Designing a minibinder against a Bacillus AimR family lysis-lysogeny pheromone receptor

Target receptor sequence: MCGKALLYIVTGEKEKAATILRKYEKENGSLSPMKLCYLGIALEDRKLLEKSIELFYSQGCKFYSYLPRKILVYINKNGIIYKGDTK

Starting minibinder sequence: DKFLKIDKKEIKKLFLAALKEKGADFKEAVFFVVLLYALSFGKITAKKLEKAEKKADKYEKKKDSVSDDDKKEFANEVMKVLQ

Predicted starting complex, target first:
């Protein structure tokens, strides 16, 4: 499941990645901070990336937050907002 | 094109830090570095991802007995697969 979502992200199949991750969330009631980061990447959703960072810090895994932090820097610099809504 | 401007040494350094965390999930750490690499240097093939996953599975079986030197070797092996 997680590896398939990652494959879709790295090959550019973002909608397929989001579908798998949302199915996992529904079945398990939550997403781990890493999976939340994947979903934020797939949806280009700043709020999800920020939540991923928060959760990584609260779980003592702050170095993993490097990934969502770098993506947020890129989004903030380039203004890539697809949903029409922003935080 | 590239999202991130992170060189290979920095990616390897982050990967090794992830592997040294208490209760590290080696497969999750591999996925972390694969994403960093893909976003910095371009798309990763399914074959490369599968090879990296297999190496993680190998080390995951020995998790309690994986030394810091073993983690360095694991990191080198994964970075080689991705290149």
């Amino acid at each position: 499941m997680c590896g398939k979502a990652l494959l879709y992200i790295v090959t550019g199949e973002k909608e397929k990645a989001a579908t798998i991750l949302r199915k996992y969330e529904k079945e398990n009631g939550s997403l781990s901070p890493m999976k939340l980061c994947y979903l934020g990447i797939a949806l280009e959703d700043r709020k999800l990336l920020e939540k991923s960072i928060e959760l990584f810090y609260s779980q003592g895994c702050k170095f993993y937050s490097y990934l969502p932090r770098k993506i947020l820097v890129y989004i903030n610099k380039n203004g890539i907002i697809y949903k029409g809504d922003t935080k | 094109d590239k999202f991130l401007k992170i060189d290979k040494k920095e990616i390897k350094k982050l990967f090794l830090a992830a592997l040294k965390e208490k209760g590290a999930d080696f497969k999750e750490a591999v996925f972390f570095v694969v994403l960093l690499y893909a976003l910095s240097f371009g798309k990763i093939t399914a074959k490369k991802l599968e090879k990296a996953e297999k190496k993680a599975d190998k080390y995951e079986k020995k998790k309690d007995s994986v030394s810091d030197d073993d983690k360095k070797e694991f990191a080198n092996e994964v970075m080689k697969v991705l290149q």

Every structure and binding outcome described here came from computation, not from experiment.

Round 1. The replacement K2->I, in the binder's N-terminal loop, gave a large predicted gain. The lysine had made no lasting contact, whereas isoleucine packed against target Y74, probably because a branched hydrocarbon suited the aromatic ring better than a flexible, charged chain. Binder L4 also reached Y74, and the backbones of binder F3 and I44 formed hydrogen bonds to target Y74 and V10, respectively. Although binder V34 and A46 lost their packing, this became the best design so far.

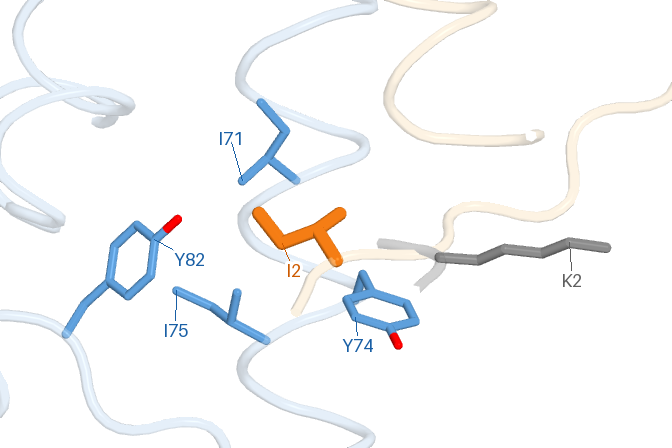
K2->I near target I71, Y74, I75 and Y82, with the old binder laid onto the new pose, the old side chain gray, the new one orange and target residues blue. Only one of the repeated predictions is pictured each time, with dashes for its possible hydrogen bonds; some don't hold up in repeat predictions, and the text doesn't count them.

Round 2. With L35->A in binder helix 2 and K43->L in the following loop, the design was predicted to bind more tightly. Alanine kept the leucine's contacts with target Y38 and L67 but no longer reached L6, while position 43 lost its contact with target T11. The backbone of binder F31 gained a hydrogen bond to target Y38. A smaller residue at 35 may have let the helix settle more comfortably, but neither replacement was tested alone. Both were carried forward.

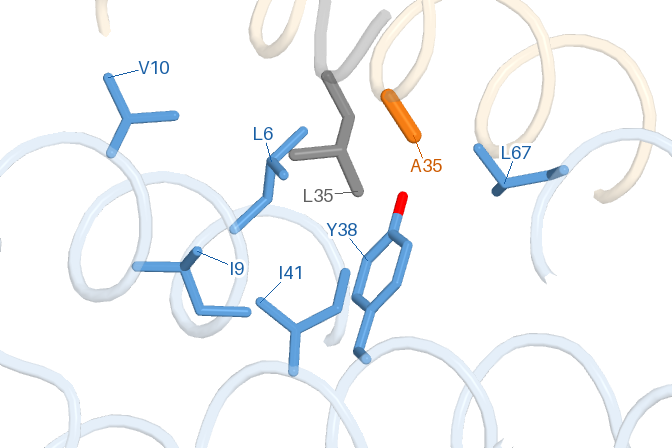
L35->A beside target L6, V10, Y38 and L67.

Round 3. Combining A18->Y in helix 1 with F31->I in helix 2 led to a large predicted loss. Tyrosine touched target F63 and Y64, as alanine had, and added a hydrogen bond to Y64. Isoleucine retained the contact with target C2 but lost M34 and the backbone hydrogen bond to target Y38. Binder A35 and L39 also came away from target L67 and I71. Crowding at 18, removal of the ring at 31, or both may have unsettled helix 2, and the pair was discarded.

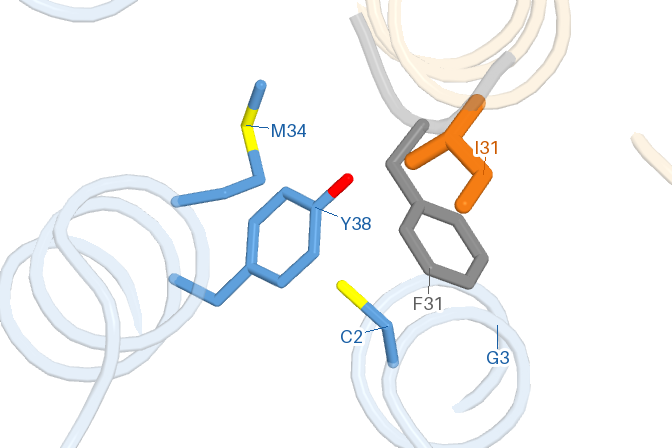
F31->I with target C2, G3, M34 and Y38.

Round 4. The loop replacements F3->H and A24->S left predicted binding about unchanged. Position 3 gave up its backbone hydrogen bond to target Y74 and only grazed that residue. Serine, like alanine, merely brushed target Y64. Binder I2 and L4 picked up target I71 as binder L39 shifted from I71 to I41, so the gains and losses may have offset each other. Neither replacement was kept.

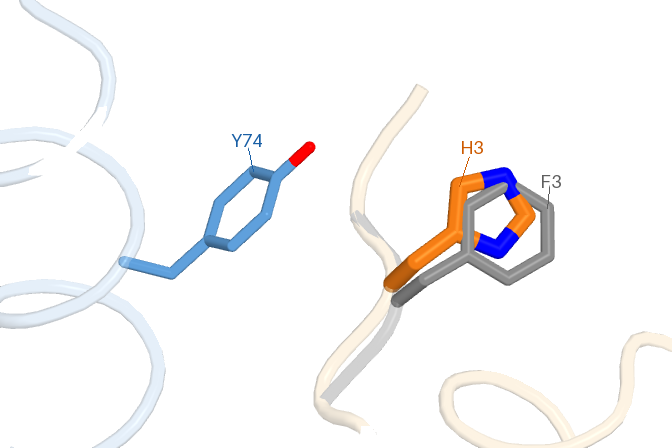
F3->H next to target Y74.

Round 5. A design carrying I2->F in the N-terminal loop and A38->S in helix 2 was inferior by the score. Phenylalanine extended the contacts of position 2 from target Y74 to I41, I71 and I75. Serine, however, lost the alanine's packing against target L6 and made only glancing contact with L6 and V10. A hydroxyl was plausibly a poor match for that nonpolar patch, although the larger ring at 2 could also have been responsible. Both were dropped.

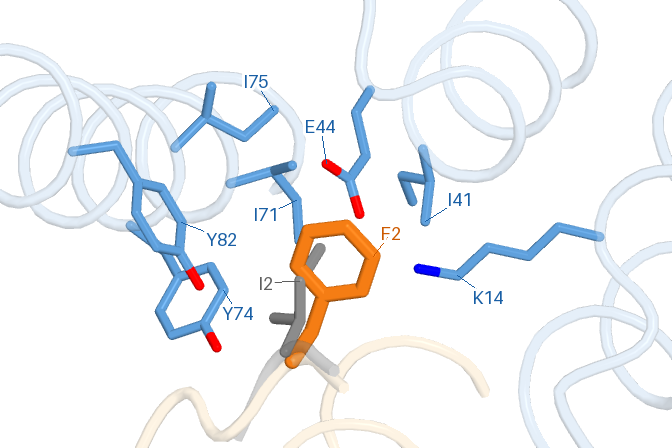
I2->F among target I41, I71, Y74, I75 and Y82.

Round 6. On its own, A35->W in helix 2 was predicted to diminish binding. Tryptophan reached target L6, I9 and I41 as well as the Y38 and L67 that alanine had touched. Nearby, binder F31 lost its backbone hydrogen bond to target Y38, and binder V34 left target L6. The indole was probably too bulky to fit without displacing its neighbors, so touching more of the target brought no advantage. Alanine stayed.

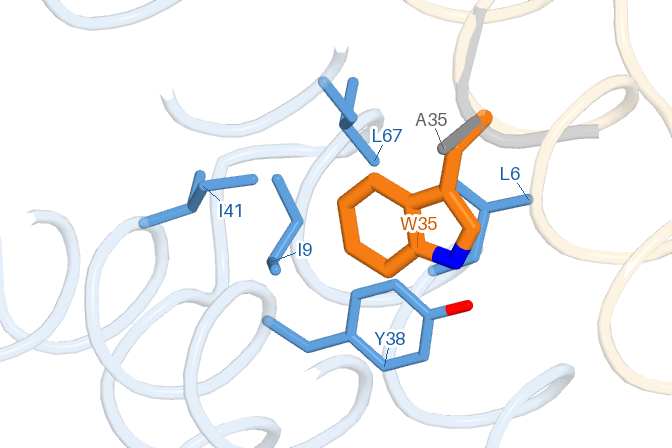
A35->W amid target L6, I9, Y38, I41 and L67.

Round 7. L49->F, in helix 3, was predicted to boost binding. Leucine had packed against target G3 and L7; phenylalanine kept both and added L6, while binder F31 regained G3 and L6. Because glycine has no side chain, G3 presumably left a shallow space on the target helix that a broad, flat ring covered well. Despite the loss of hydrogen bonds from binder D1 and E21, this became the best design so far.

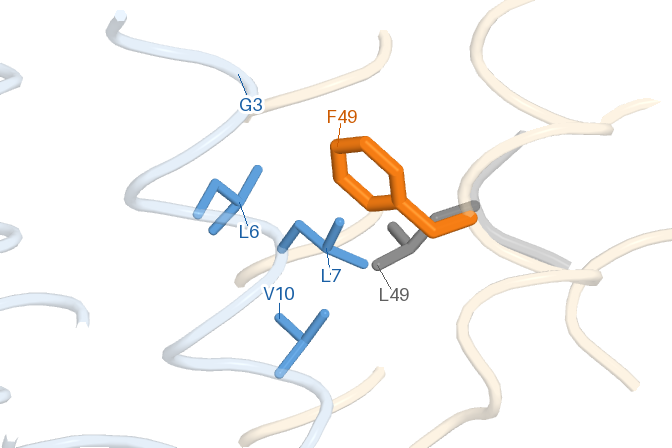
L49->F against target G3, L6, L7 and V10, with the old binder laid onto the new pose.

Round 8. After L14->V in helix 1, the design was predicted to bind more weakly. Both residues packed against target Y66, but binder F31 now lost target G3 and L6, and binder F32 lost target F63. New hydrogen bonds from binder D1 and E10 did not compensate. Valine is shorter and less favorable in a helix than leucine, and it may have supported the packing of helix 2 less well. Leucine was retained.

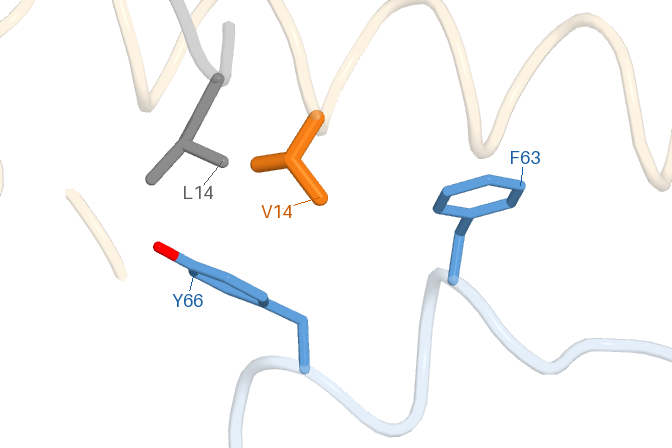
L14->V beside target F63 and Y66.

Round 9. Introducing A18->W in helix 1 and A29->F in helix 2 produced a design far inferior by the score. Tryptophan kept the contacts with target F63 and Y64 and formed a hydrogen bond to Y64. Position 29, previously just brushing Y64, bonded to it through the backbone. Yet binder F31 lost target G3 and L6, and binder V34 lost target V10. Together with round 3, this suggested that position 18 had little room for a large ring, although a second replacement was present each time. The pair was set aside.

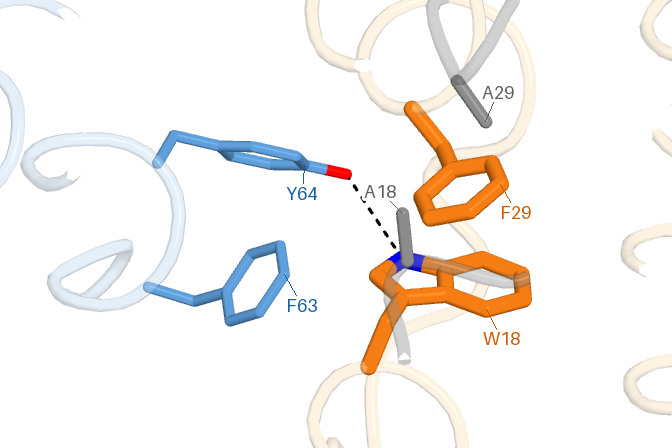
A18->W and A29->F around target F63 and Y64.

Round 10. E21->A, in the loop after helix 1, made no appreciable predicted difference. Glutamate had rested against target F63, whereas alanine had no stable contact, and binder E28 gained one with target Y64. The contact between the charged side chain and the aromatic ring apparently contributed little. The best design so far kept its glutamate.

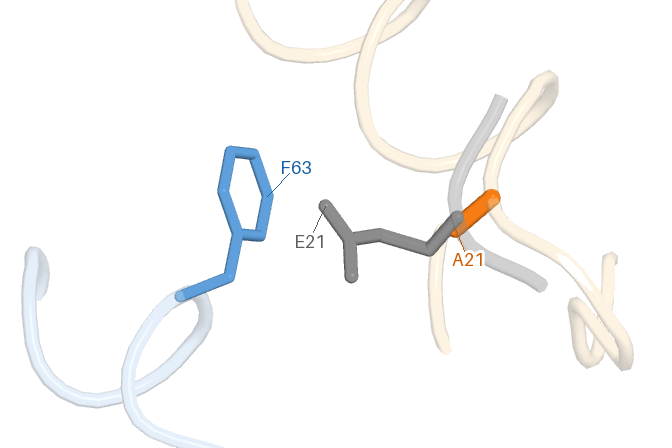
E21->A near target F63.

Round 11. The design with I2->L was about equal by the score. Leucine preserved the loop's packing against target Y74 and added I71. The two isomers are similarly hydrophobic, so the site seemed to depend more on a medium-sized nonpolar group than on its exact branching. Isoleucine remained.

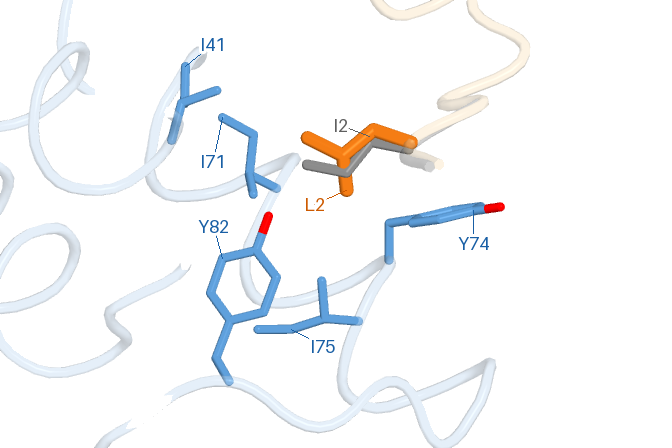
I2->L with target I71, Y74 and I75.

Round 12. F3->Y in the N-terminal loop, together with F31->A in helix 2, brought a predicted loss. Tyrosine maintained the backbone hydrogen bond to target Y74. Alanine gained a backbone hydrogen bond to target Y38 but gave up the ring's packing against G3 and L6, and binder V34, A38 and L43 lost contact with target V10 or T11. Removal of the ring at 31 was the likelier cause, though it was not isolated here. Neither replacement was adopted.

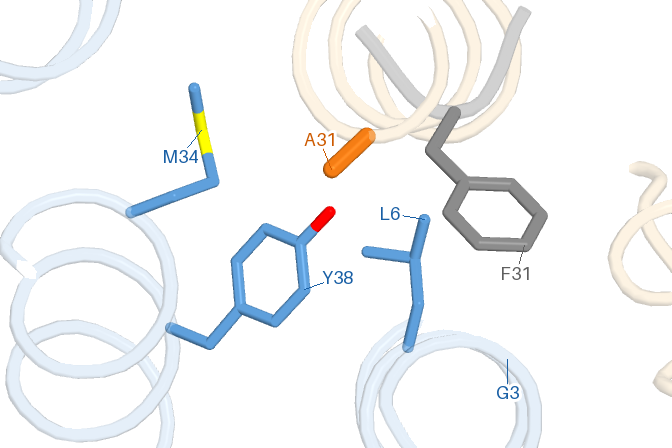
F31->A facing target G3, L6, M34 and Y38.

Round 13. The pairing of F3->K in the N-terminal loop with A38->Y in helix 2 was superior by the score. Lysine preserved the hydrogen bond to target Y74, which came from the backbone and needed no aromatic side chain. Tyrosine extended the packing of binder position 38 from target V10 to I9, while binder I2 gained target I75 and binder L36 gained target L67. The ring may have covered more nonpolar surface, and lysine may have suited a partly exposed position, but their contributions could not be separated. Both entered the best design so far.

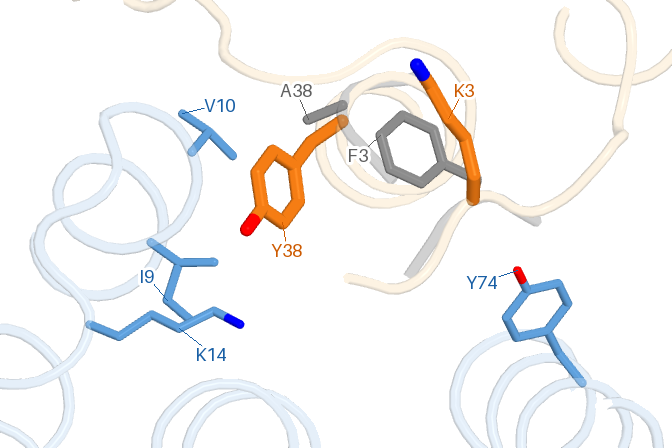
A38->Y and F3->K with target I9, V10, K14 and Y74.

Round 14. Predicted binding held roughly steady with A17->R in helix 1. Arginine packed against target F63 just as alanine had, and binder A29 lost a backbone hydrogen bond to target Y64. The long, charged side chain found no new partner, suggesting a tolerant position at the rim of the interface. It was not carried forward.

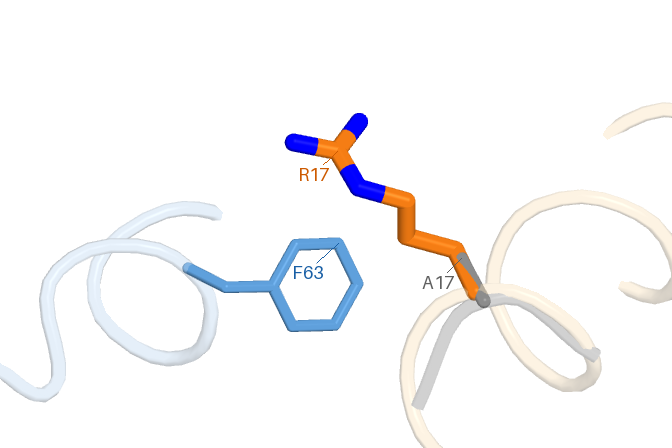
A17->R beside target F63.

Round 15. Reversing a charge in helix 3 with E53->R was neutral by the score. Neither glutamate nor arginine made a persistent contact with the target, which probably explained why the sign of the charge mattered so little. Glutamate was left in place.

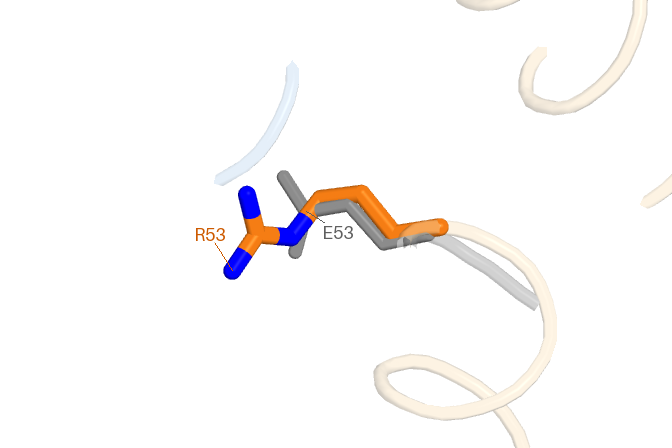
E53->R, with no target residue close enough to be drawn.

Round 16. F31->D, in helix 2, was predicted to diminish binding. Phenylalanine had covered target G3 and L6, but aspartate reached only L6. The replacement removed nonpolar surface and set a charge, which is costly to strip of water, against a leucine. This single change supported the inference from rounds 3 and 12 that the ring at 31 was useful, and it was rejected.

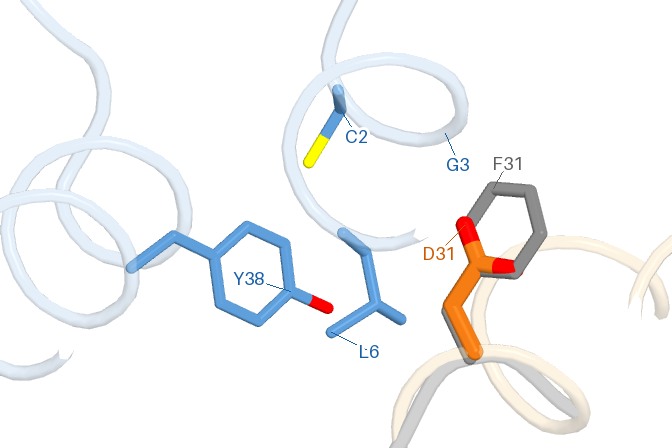
F31->D near target C2, G3, L6 and Y38.

The best design overall came from round 13 and carried K2->I, F3->K, L35->A, A38->Y, K43->L and L49->F. It was predicted to bind far more tightly than the starting design, with a confidently modelled interface.

Final minibinder sequence: DIKLKIDKKEIKKLFLAALKEKGADFKEAVFFVVALYYLSFGLITAKKFEKAEKKADKYEKKKDSVSDDDKKEFANEVMKVLQ

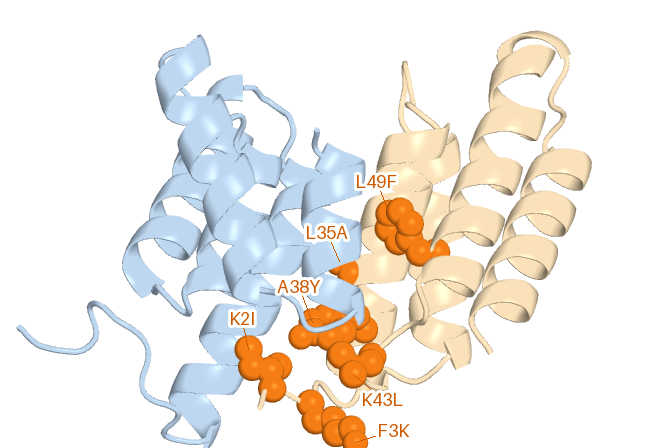
The whole final complex, with the target pale blue, the binder pale orange and the side chains that differ from the start as orange spheres.

The predictions favored nonpolar side chains sized to each part of this target. Binder position 2 did best with isoleucine or leucine against target Y74. Phenylalanines at binder 31 and 49 suited target G3 and L6, and tyrosine at binder 38, tested only alongside lysine at 3, covered target I9 and V10. Binder L14 was preferred to valine against target Y66. Binder F32, L36 and L39 packed along the target helix from F63 to I71, and the backbone of binder I44 bonded to that of target V10, but these positions were never varied.

The predictions also favored keeping alanine at binder 35, against target L67, and probably at binder 18, against target F63 and Y64. They argued against large rings at those positions, against giving up the ring at 31, and more tentatively against serine at 38. Changes at binder 17, 21 and 53 offered little. Extra contacts or hydrogen bonds were not enough by themselves, and were often outweighed when the surrounding hydrophobic packing was disturbed.